Biochemist: The target is a Nocardioides RNA polymerase sigma-70 factor, ECF subfamily: MSPAVDESHVALVEALRQLPEAQRRALVLHHIADLSVHAVAAEVGVPEGTIKARLSRGRTALAVLLADPDDRPRGGLQEGASHA

The starting antibody Fv, with heavy (HC) and light (LC) chains each numbered sequentially, is: VH: QVQLPESGPRLVKPSETLSLTCSVSGESIPGDYYTNTWIRQHPGKGLEWIGNINLRGHASYSPSLKTRLTISIDTSKNQFYLRLNSATAADTAVYYCARLIFTVDVDDGTFSRKSVWGQGTTVTVSS VL: DIVMTQSPLSLPVTPGEPASISCRSSQSHPEFSLFKRIDWYLQKPGQSPQLLIYLAAIRASGVPDRFSGSGSGTYFTLKISRVEAEDVGVYYCMQRLDDLRTFGQGTKVEIK

Here is the predicted structure of the unmutated complex.
């Protein structure tokens, strides 16, 4: 097993799956597929402002999900429960 | 099997337009995203990015070439094009076309990327 | 303009041993550090370039798992855990920022 490379990809995919579908789709299309915000908005059929908001929320949620477990909030907070 | 042969005149006179065509064989797959790319390599040197164009016709260009450069696409012919005006000897290079293919399943969040390249064509600019 | 600086420019290797290539960008994208837009390409002798790694760490389809990438900010590394004879060629990093792409000058990997 090549833990560093395989863990990074798997961790990103698993974190993306925990996001609301709208945020996941915006992040994948814009940050991974290199579509502009305008192109993502056209693809999804929503205004650009909506895509910008989904990207902002999605990036924040991803940062939490991918953070070191010791840096995450304590007290019963579950992944995915803090958004949508 | 996707193939990307480059074609066009291999000898260009100074001040004339360098024009190349990339012909893409194979079908577009619904759900895939494509970035069509021109890259060149001067004799004995490394790779230099020229520009990109997507299937919707949105192009981006290297700042050093932008004022002389046009990249266009004809999806009905499955071709994309490079035009570099006012050629000089400094434009002598091997020119590659390429397609970067991004595949995504938005339902499960999995994705992959690969590249397909032409074999390259040498263009010489000289009098 | 972004300048991508690779080190070393020439890397003689012994088959079976690890190899490491570094790439430094003159600019960084701290706001989007999760999606590090550094790609790695290999041009084998007499061949067209091919994509190895994208987003700093993710292998392109069909690329063997002995290739790995890492890095953040302005400093990025490609590693080959066990070099094979077929891995010879020139390795390029490339930064994708906004609509622009910039290649490093290349690192020639060859068997010593």

Structural biologist: All structures and binding effects here are computed predictions, not laboratory measurements.

Biochemist: The first step is LC I58A, in CDR-L2, where isoleucine rests against target His9. What do you anticipate?

Structural biologist: Essentially no predicted change. Alanine only grazes target Val5 and His9, so that packing seems dispensable. The starting design remains the template.

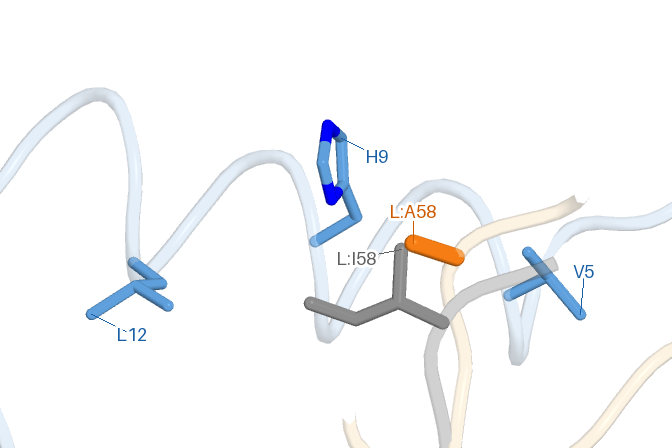
LC I58A near target Val5, His9 and Leu12, with the old side chain gray, the new orange and target residues blue. Each close-up shows one of several predicted models, with close polar atoms joined by dashes; some don't hold up in repeat predictions, and the text doesn't count them.

Biochemist: Next come LC F32G and R96Y. Phe32 lies against target Arg59, and Arg96 salt-bridges target Asp34. What is the expected outcome?

Structural biologist: Likely impaired. No reliable pose emerges, so I can't separate the substitutions' effects.

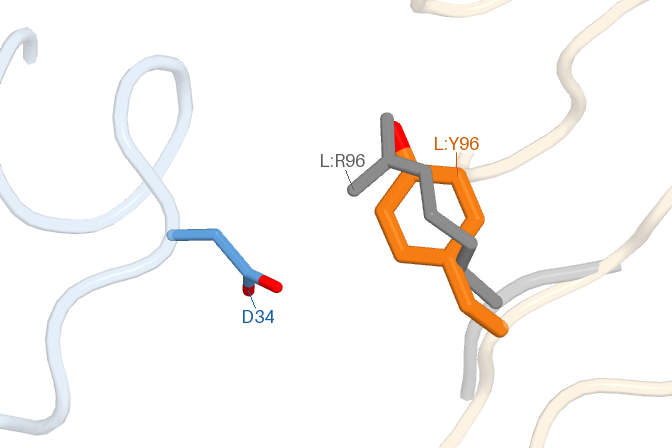
LC R96Y beside target Asp34.

Biochemist: Do HC D108E and LC F35R help or hurt? Asp108's backbone hydrogen-bonds to target Arg17; Phe35 nestles among target Leu12, His31, Ile32 and Leu62.

Structural biologist: They're a predicted liability, again without a trustworthy pose. Putting a charge in Phe35's largely hydrophobic site is plausibly costly, though it isn't tested alone.

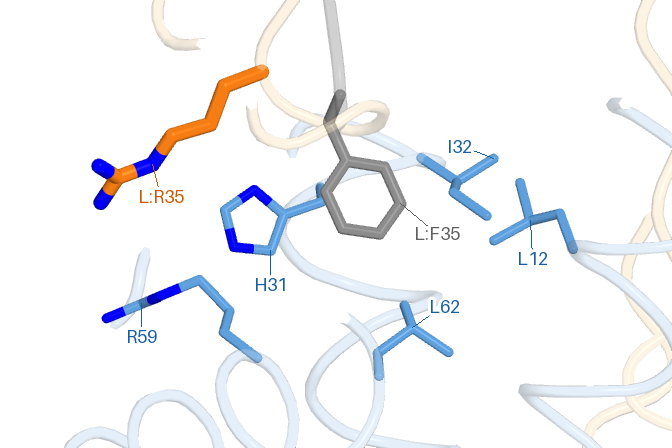
LC F35R among target Leu12, His31, Ile32, Arg59 and Leu62.

Biochemist: Does LC R96A, replacing that CDR-L3 partner of target Asp34, hold the target more firmly?

Structural biologist: No, about as firmly in the prediction. Alanine makes no lasting contact, but LC Arg37 and Arg101 also pair with Asp34 in the template and may suffice. Losing this salt bridge alone probably doesn't explain the F32G and R96Y result.

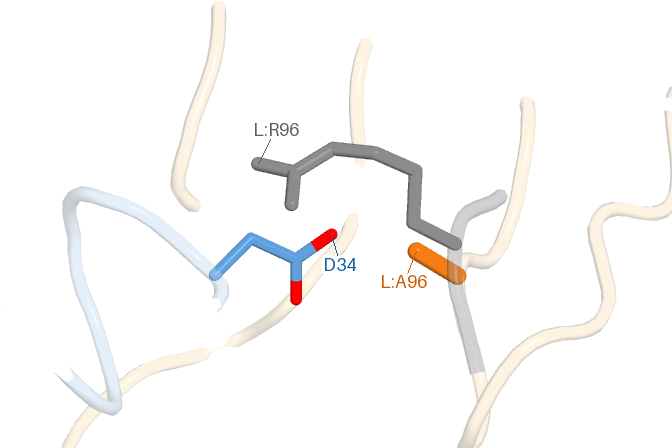
LC R96A beside target Asp34.

Biochemist: HC Asn54, in CDR-H2, has no stable target contact. Would N54D improve our hit?

Structural biologist: Yes, a large predicted improvement, and it becomes the template. Asp54 just brushes target Ala39, while HC His58 gains a hydrogen bond to target His38. The loop may settle differently, but these contacts hardly explain so large a gain.

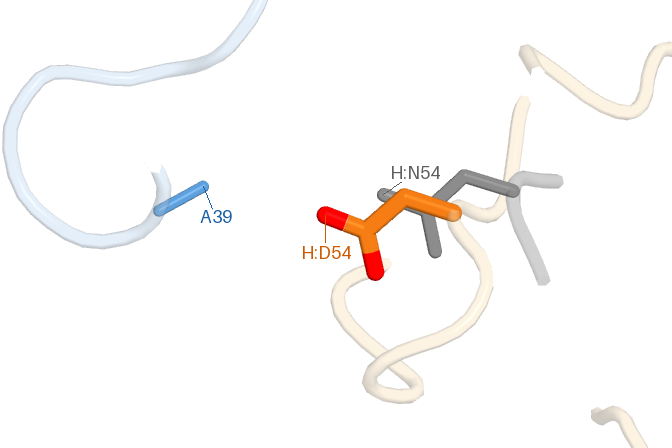
HC N54D near target Ala39.

Biochemist: Nearby, HC Arg56 leans on target Ala42 and salt-bridges Glu43. What would you expect from R56V?

Structural biologist: Essentially no predicted change, so Arg56 stays. Valine sits against target His38 and Ala39. HC His58 leaves His38 for target Ser36, to which HC Asp54 now hydrogen-bonds. The new contacts may offset those lost.

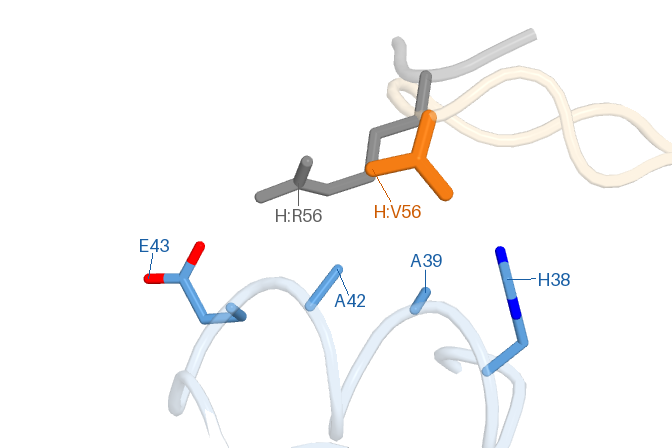
HC R56V with target His38, Ala39, Ala42 and Glu43.

Biochemist: In CDR-H3, Asp107 skims target Arg24, and Phe111 covers target His9, Val13 and Ile32. Give me the outlook for HC D107S with F111Y.

Structural biologist: Likely comparable to the template. Ser107 has no persistent contact. Tyr111 keeps His9 and Ile32, adding a hydrogen bond to His9 but losing Val13, perhaps an even trade. HC His58's hydrogen bond also disappears.

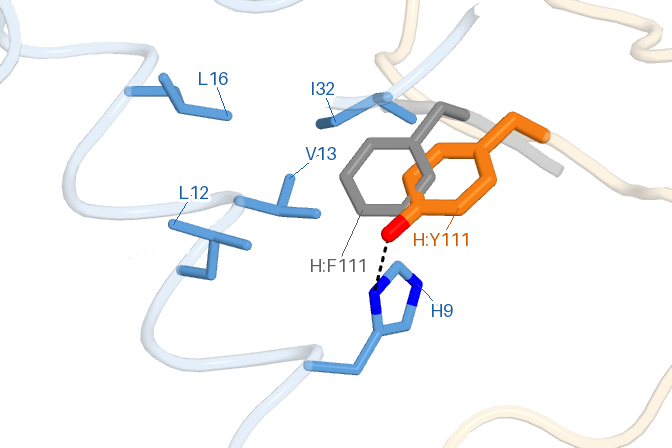
HC F111Y with target His9, Leu12, Val13, Leu16 and Ile32.

Biochemist: HC Tyr33, in CDR-H1, packs against target Leu29, Leu35 and Glu43, and hydrogen-bonds to Glu43. Is Y33D an asset or a liability?

Structural biologist: A large predicted liability. Aspartate loses those contacts. It is probably too short and polar to cover the leucines, and Glu43 may repel it.

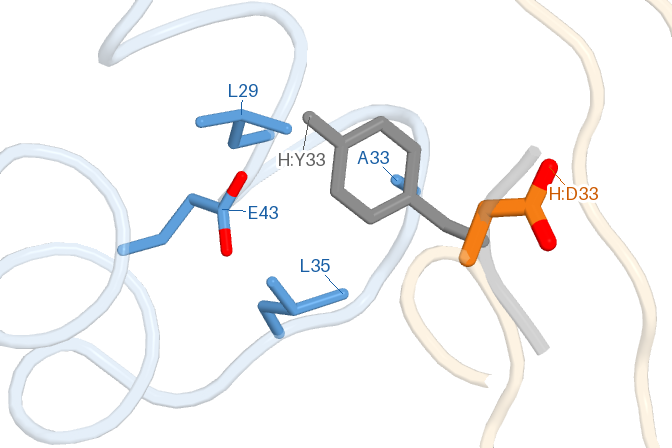
HC Y33D with target Leu29, Ala33, Leu35 and Glu43.

Biochemist: Now HC F111S with LC L55A and I58V. Phe111 touches target His9, Val13 and Ile32; Leu55 meets Ile32, and Ile58 meets His9. Is the target held more firmly?

Structural biologist: No, the modelled hold is similar, so the template stands. The smaller side chains retain little contact, and the pose shifts. HC Val106 reaches target Leu29, and HC Asp108 meets target Val13 and swaps its backbone bond to Arg17 for a salt bridge, which may compensate.

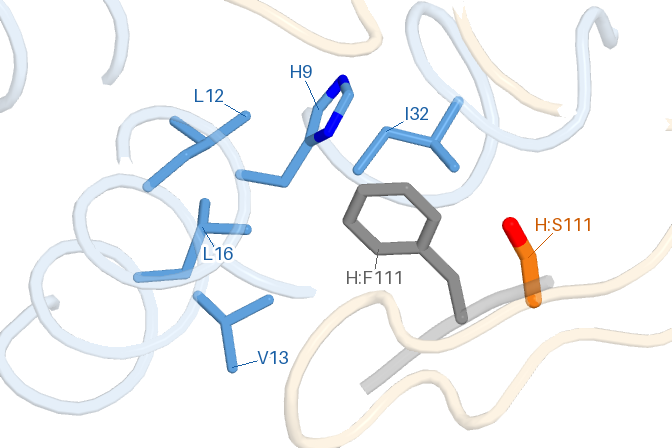
HC F111S with target His9, Leu12, Val13, Leu16 and Ile32.

Biochemist: Would HC S28P and R113Y with LC A57S improve our hit? Ser28 has no regular contact, Arg113 hydrogen-bonds to target Ala33's backbone, and Ala57 grazes target Asp6 and Ser8.

Structural biologist: No, it's predicted to be a lateral move. Pro28 and Tyr113 don't engage the target, Ser57 grazes the same residues, and HC His58 lets go of target His38. The lost contacts appear nonessential.

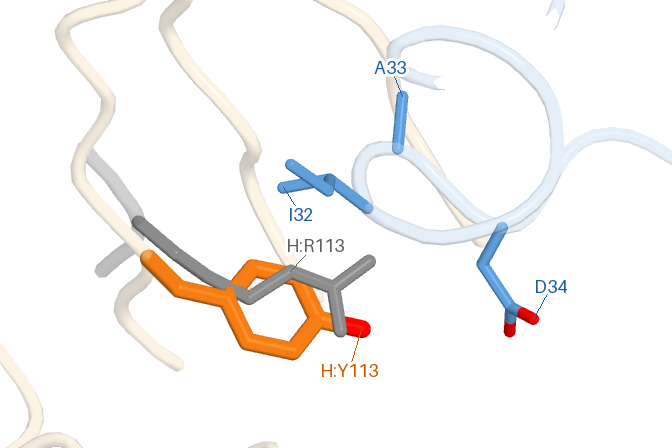
HC R113Y with target Ile32, Ala33 and Asp34.

Biochemist: HC Val104, in CDR-H3, rests on target Val28. What do you anticipate for V104Y?

Structural biologist: A predicted improvement, giving a new template. Tyrosine still rests on Val28, and LC Arg37 gains a hydrogen bond to target His30's backbone. The broader ring may cover this helix better.

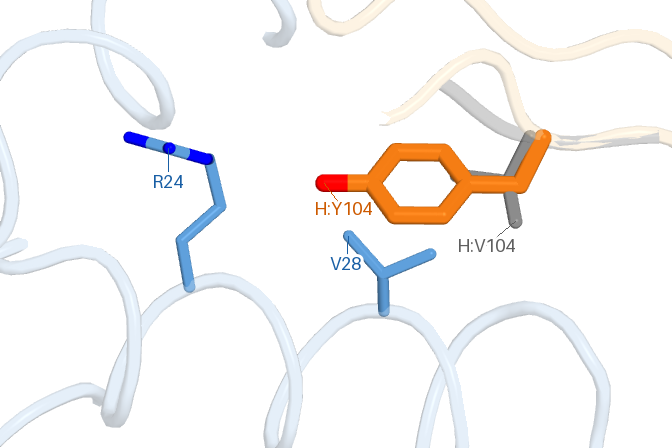
HC V104Y with target Arg24 and Val28.

Biochemist: How should HC T35I, F102L and T110N fare together? Thr35 has no stable contact, Phe102 sits on target Val28, Ile32 and Ala33, and Thr110 brushes target Val13.

Structural biologist: Binding is likely improved, and all three enter the template. Ile35 packs against target Asp34 and Leu35, Leu102 keeps Ile32 and Ala33, and Asn110 hydrogen-bonds to target His9. HC Tyr33 gives up Leu35 and its hydrogen bond to Glu43, and LC Arg37 its bond to His30. The new contacts may outweigh those losses, but no single substitution can be credited.

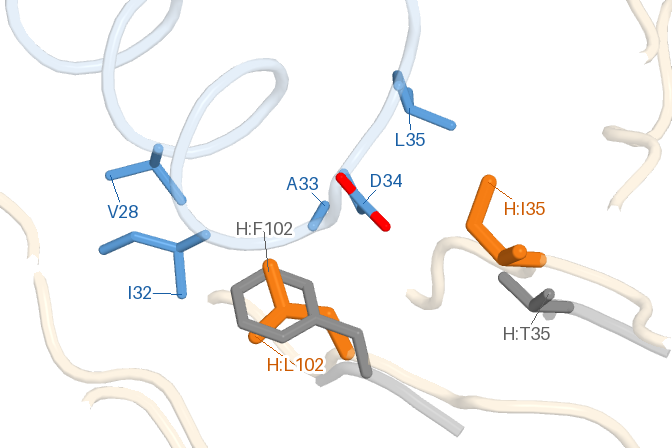
HC F102L and T35I with target Val28, Ile32, Ala33, Asp34 and Leu35.

Biochemist: Do HC N110F and LC L100P help or hurt? Asn110 has that hydrogen bond to target His9, while Leu100, in CDR-L3, makes no lasting contact.

Structural biologist: They improve predicted binding, and both carry forward. Phe110 lies against target Met1 and His9; Pro100 stays off the target. LC Phe32 reaches target His31 and LC Arg37 regains His30, while HC Arg113 releases Ala33. Aromatic packing, a stiffer loop or both could be responsible.

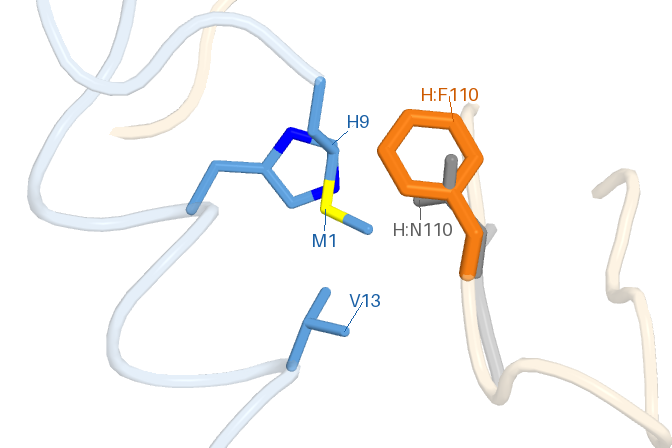
HC N110F with target Met1, His9 and Val13.

Biochemist: Consider HC D108E and F111Y with LC Y54I. Asp108's backbone bonds to target Arg17. Phe111 now spans target His9, Leu12, Val13, Leu16 and Ile32, with a backbone hydrogen bond to His9. Framework Tyr54 skims His9 and Ile32. Is the hold firmer?

Structural biologist: No, it's predicted to be less firm, so the template stands. Glu108 keeps its bond, but Tyr111 loses Leu12, Leu16 and the backbone bond. Ile54 only skims Ile32, which LC Phe35 and Leu55 no longer pack against. Thinner hydrophobic packing may be the cause, though I can't single out one substitution.

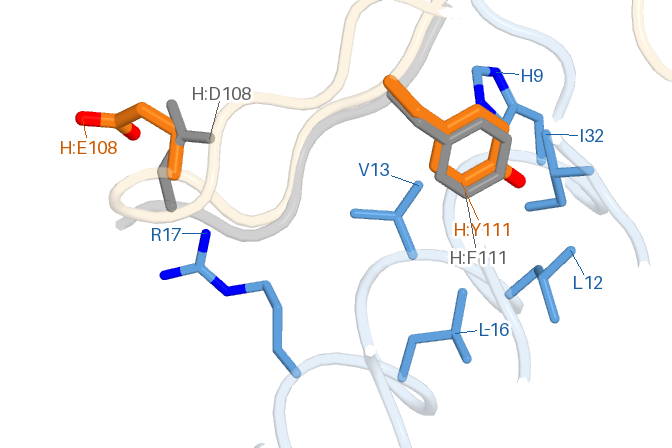
HC F111Y and D108E with target His9, Leu12, Val13, Leu16, Arg17 and Ile32.

Biochemist: Would HC D108Y alone, at that backbone contact with target Arg17, improve our hit?

Structural biologist: No, it's a lateral change in the prediction, and Asp108 stays. Tyrosine preserves the bond, as glutamate does, so the side chain probably matters little here.

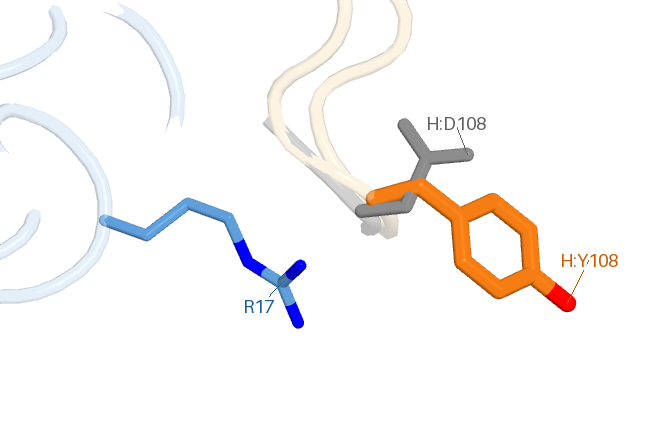
HC D108Y beside target Arg17.

Biochemist: And what do you anticipate for HC F111L alone, at the ring spanning target His9, Leu12, Val13, Leu16 and Ile32?

Structural biologist: A predicted decline. Leucine misses Leu12 and Leu16 and loses the backbone bond to His9. Along the loop, HC Tyr104 and Asp108 lose hydrogen bonds to target Arg24 and Arg17, and HC Phe110 slips off His9. Phenylalanine seems to anchor CDR-H3 once it reaches both leucines. It touches neither in the earlier template, which may be why tyrosine and serine are tolerated there, alongside other substitutions.

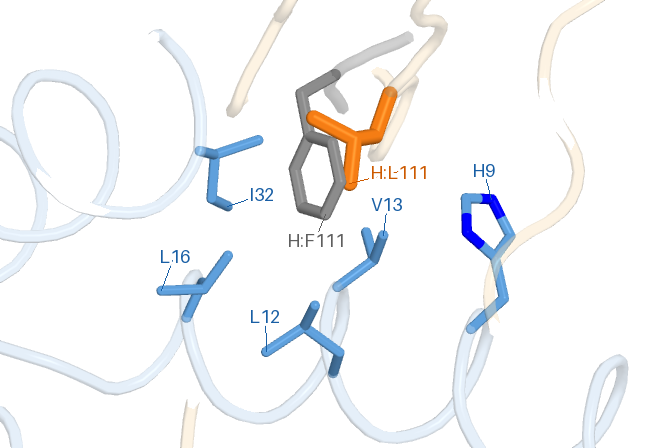
HC F111L with target His9, Leu12, Val13, Leu16 and Ile32.

Biochemist: Which design is best overall?

Structural biologist: The template carrying HC T35I, N54D, F102L, V104Y and T110F with LC L100P. Its predicted binding is far better than the starting design's, with a confidently modelled interface: VH: QVQLPESGPRLVKPSETLSLTCSVSGESIPGDYYINTWIRQHPGKGLEWIGNIDLRGHASYSPSLKTRLTISIDTSKNQFYLRLNSATAADTAVYYCARLILTYDVDDGFFSRKSVWGQGTTVTVSS VL: DIVMTQSPLSLPVTPGEPASISCRSSQSHPEFSLFKRIDWYLQKPGQSPQLLIYLAAIRASGVPDRFSGSGSGTYFTLKISRVEAEDVGVYYCMQRLDDPRTFGQGTKVEIK

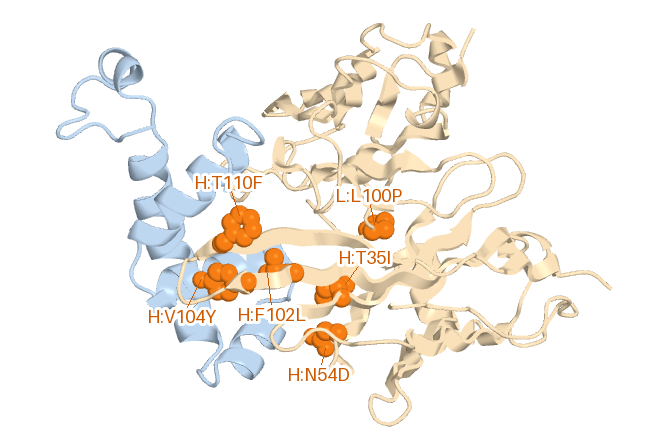
The whole final complex, with the target pale blue, the binder pale orange and side chains differing from the start as orange spheres.

Biochemist: So what does this target want from a binder?

Structural biologist: The predictions favor hydrophobic coverage of its helices. HC Phe111 and LC Phe35 converge on target Leu12 and Ile32, while HC Tyr33 covers target Leu29 and HC Tyr104 covers Val28. Aspartate is strongly favored over asparagine at HC 54, for unclear reasons. HC Ile35, Leu102 and Phe110 and LC Pro100 are supported only in combinations.

LC Arg37, Arg96 and Arg101 balance target Asp34, although Arg96 can become alanine. HC 56, HC 108 and LC 58 also tolerate some change. The predictions argue against aspartate at HC 33, leucine at HC 111 in the final design and, less certainly, arginine at LC 35 or pairing LC F32G with R96Y.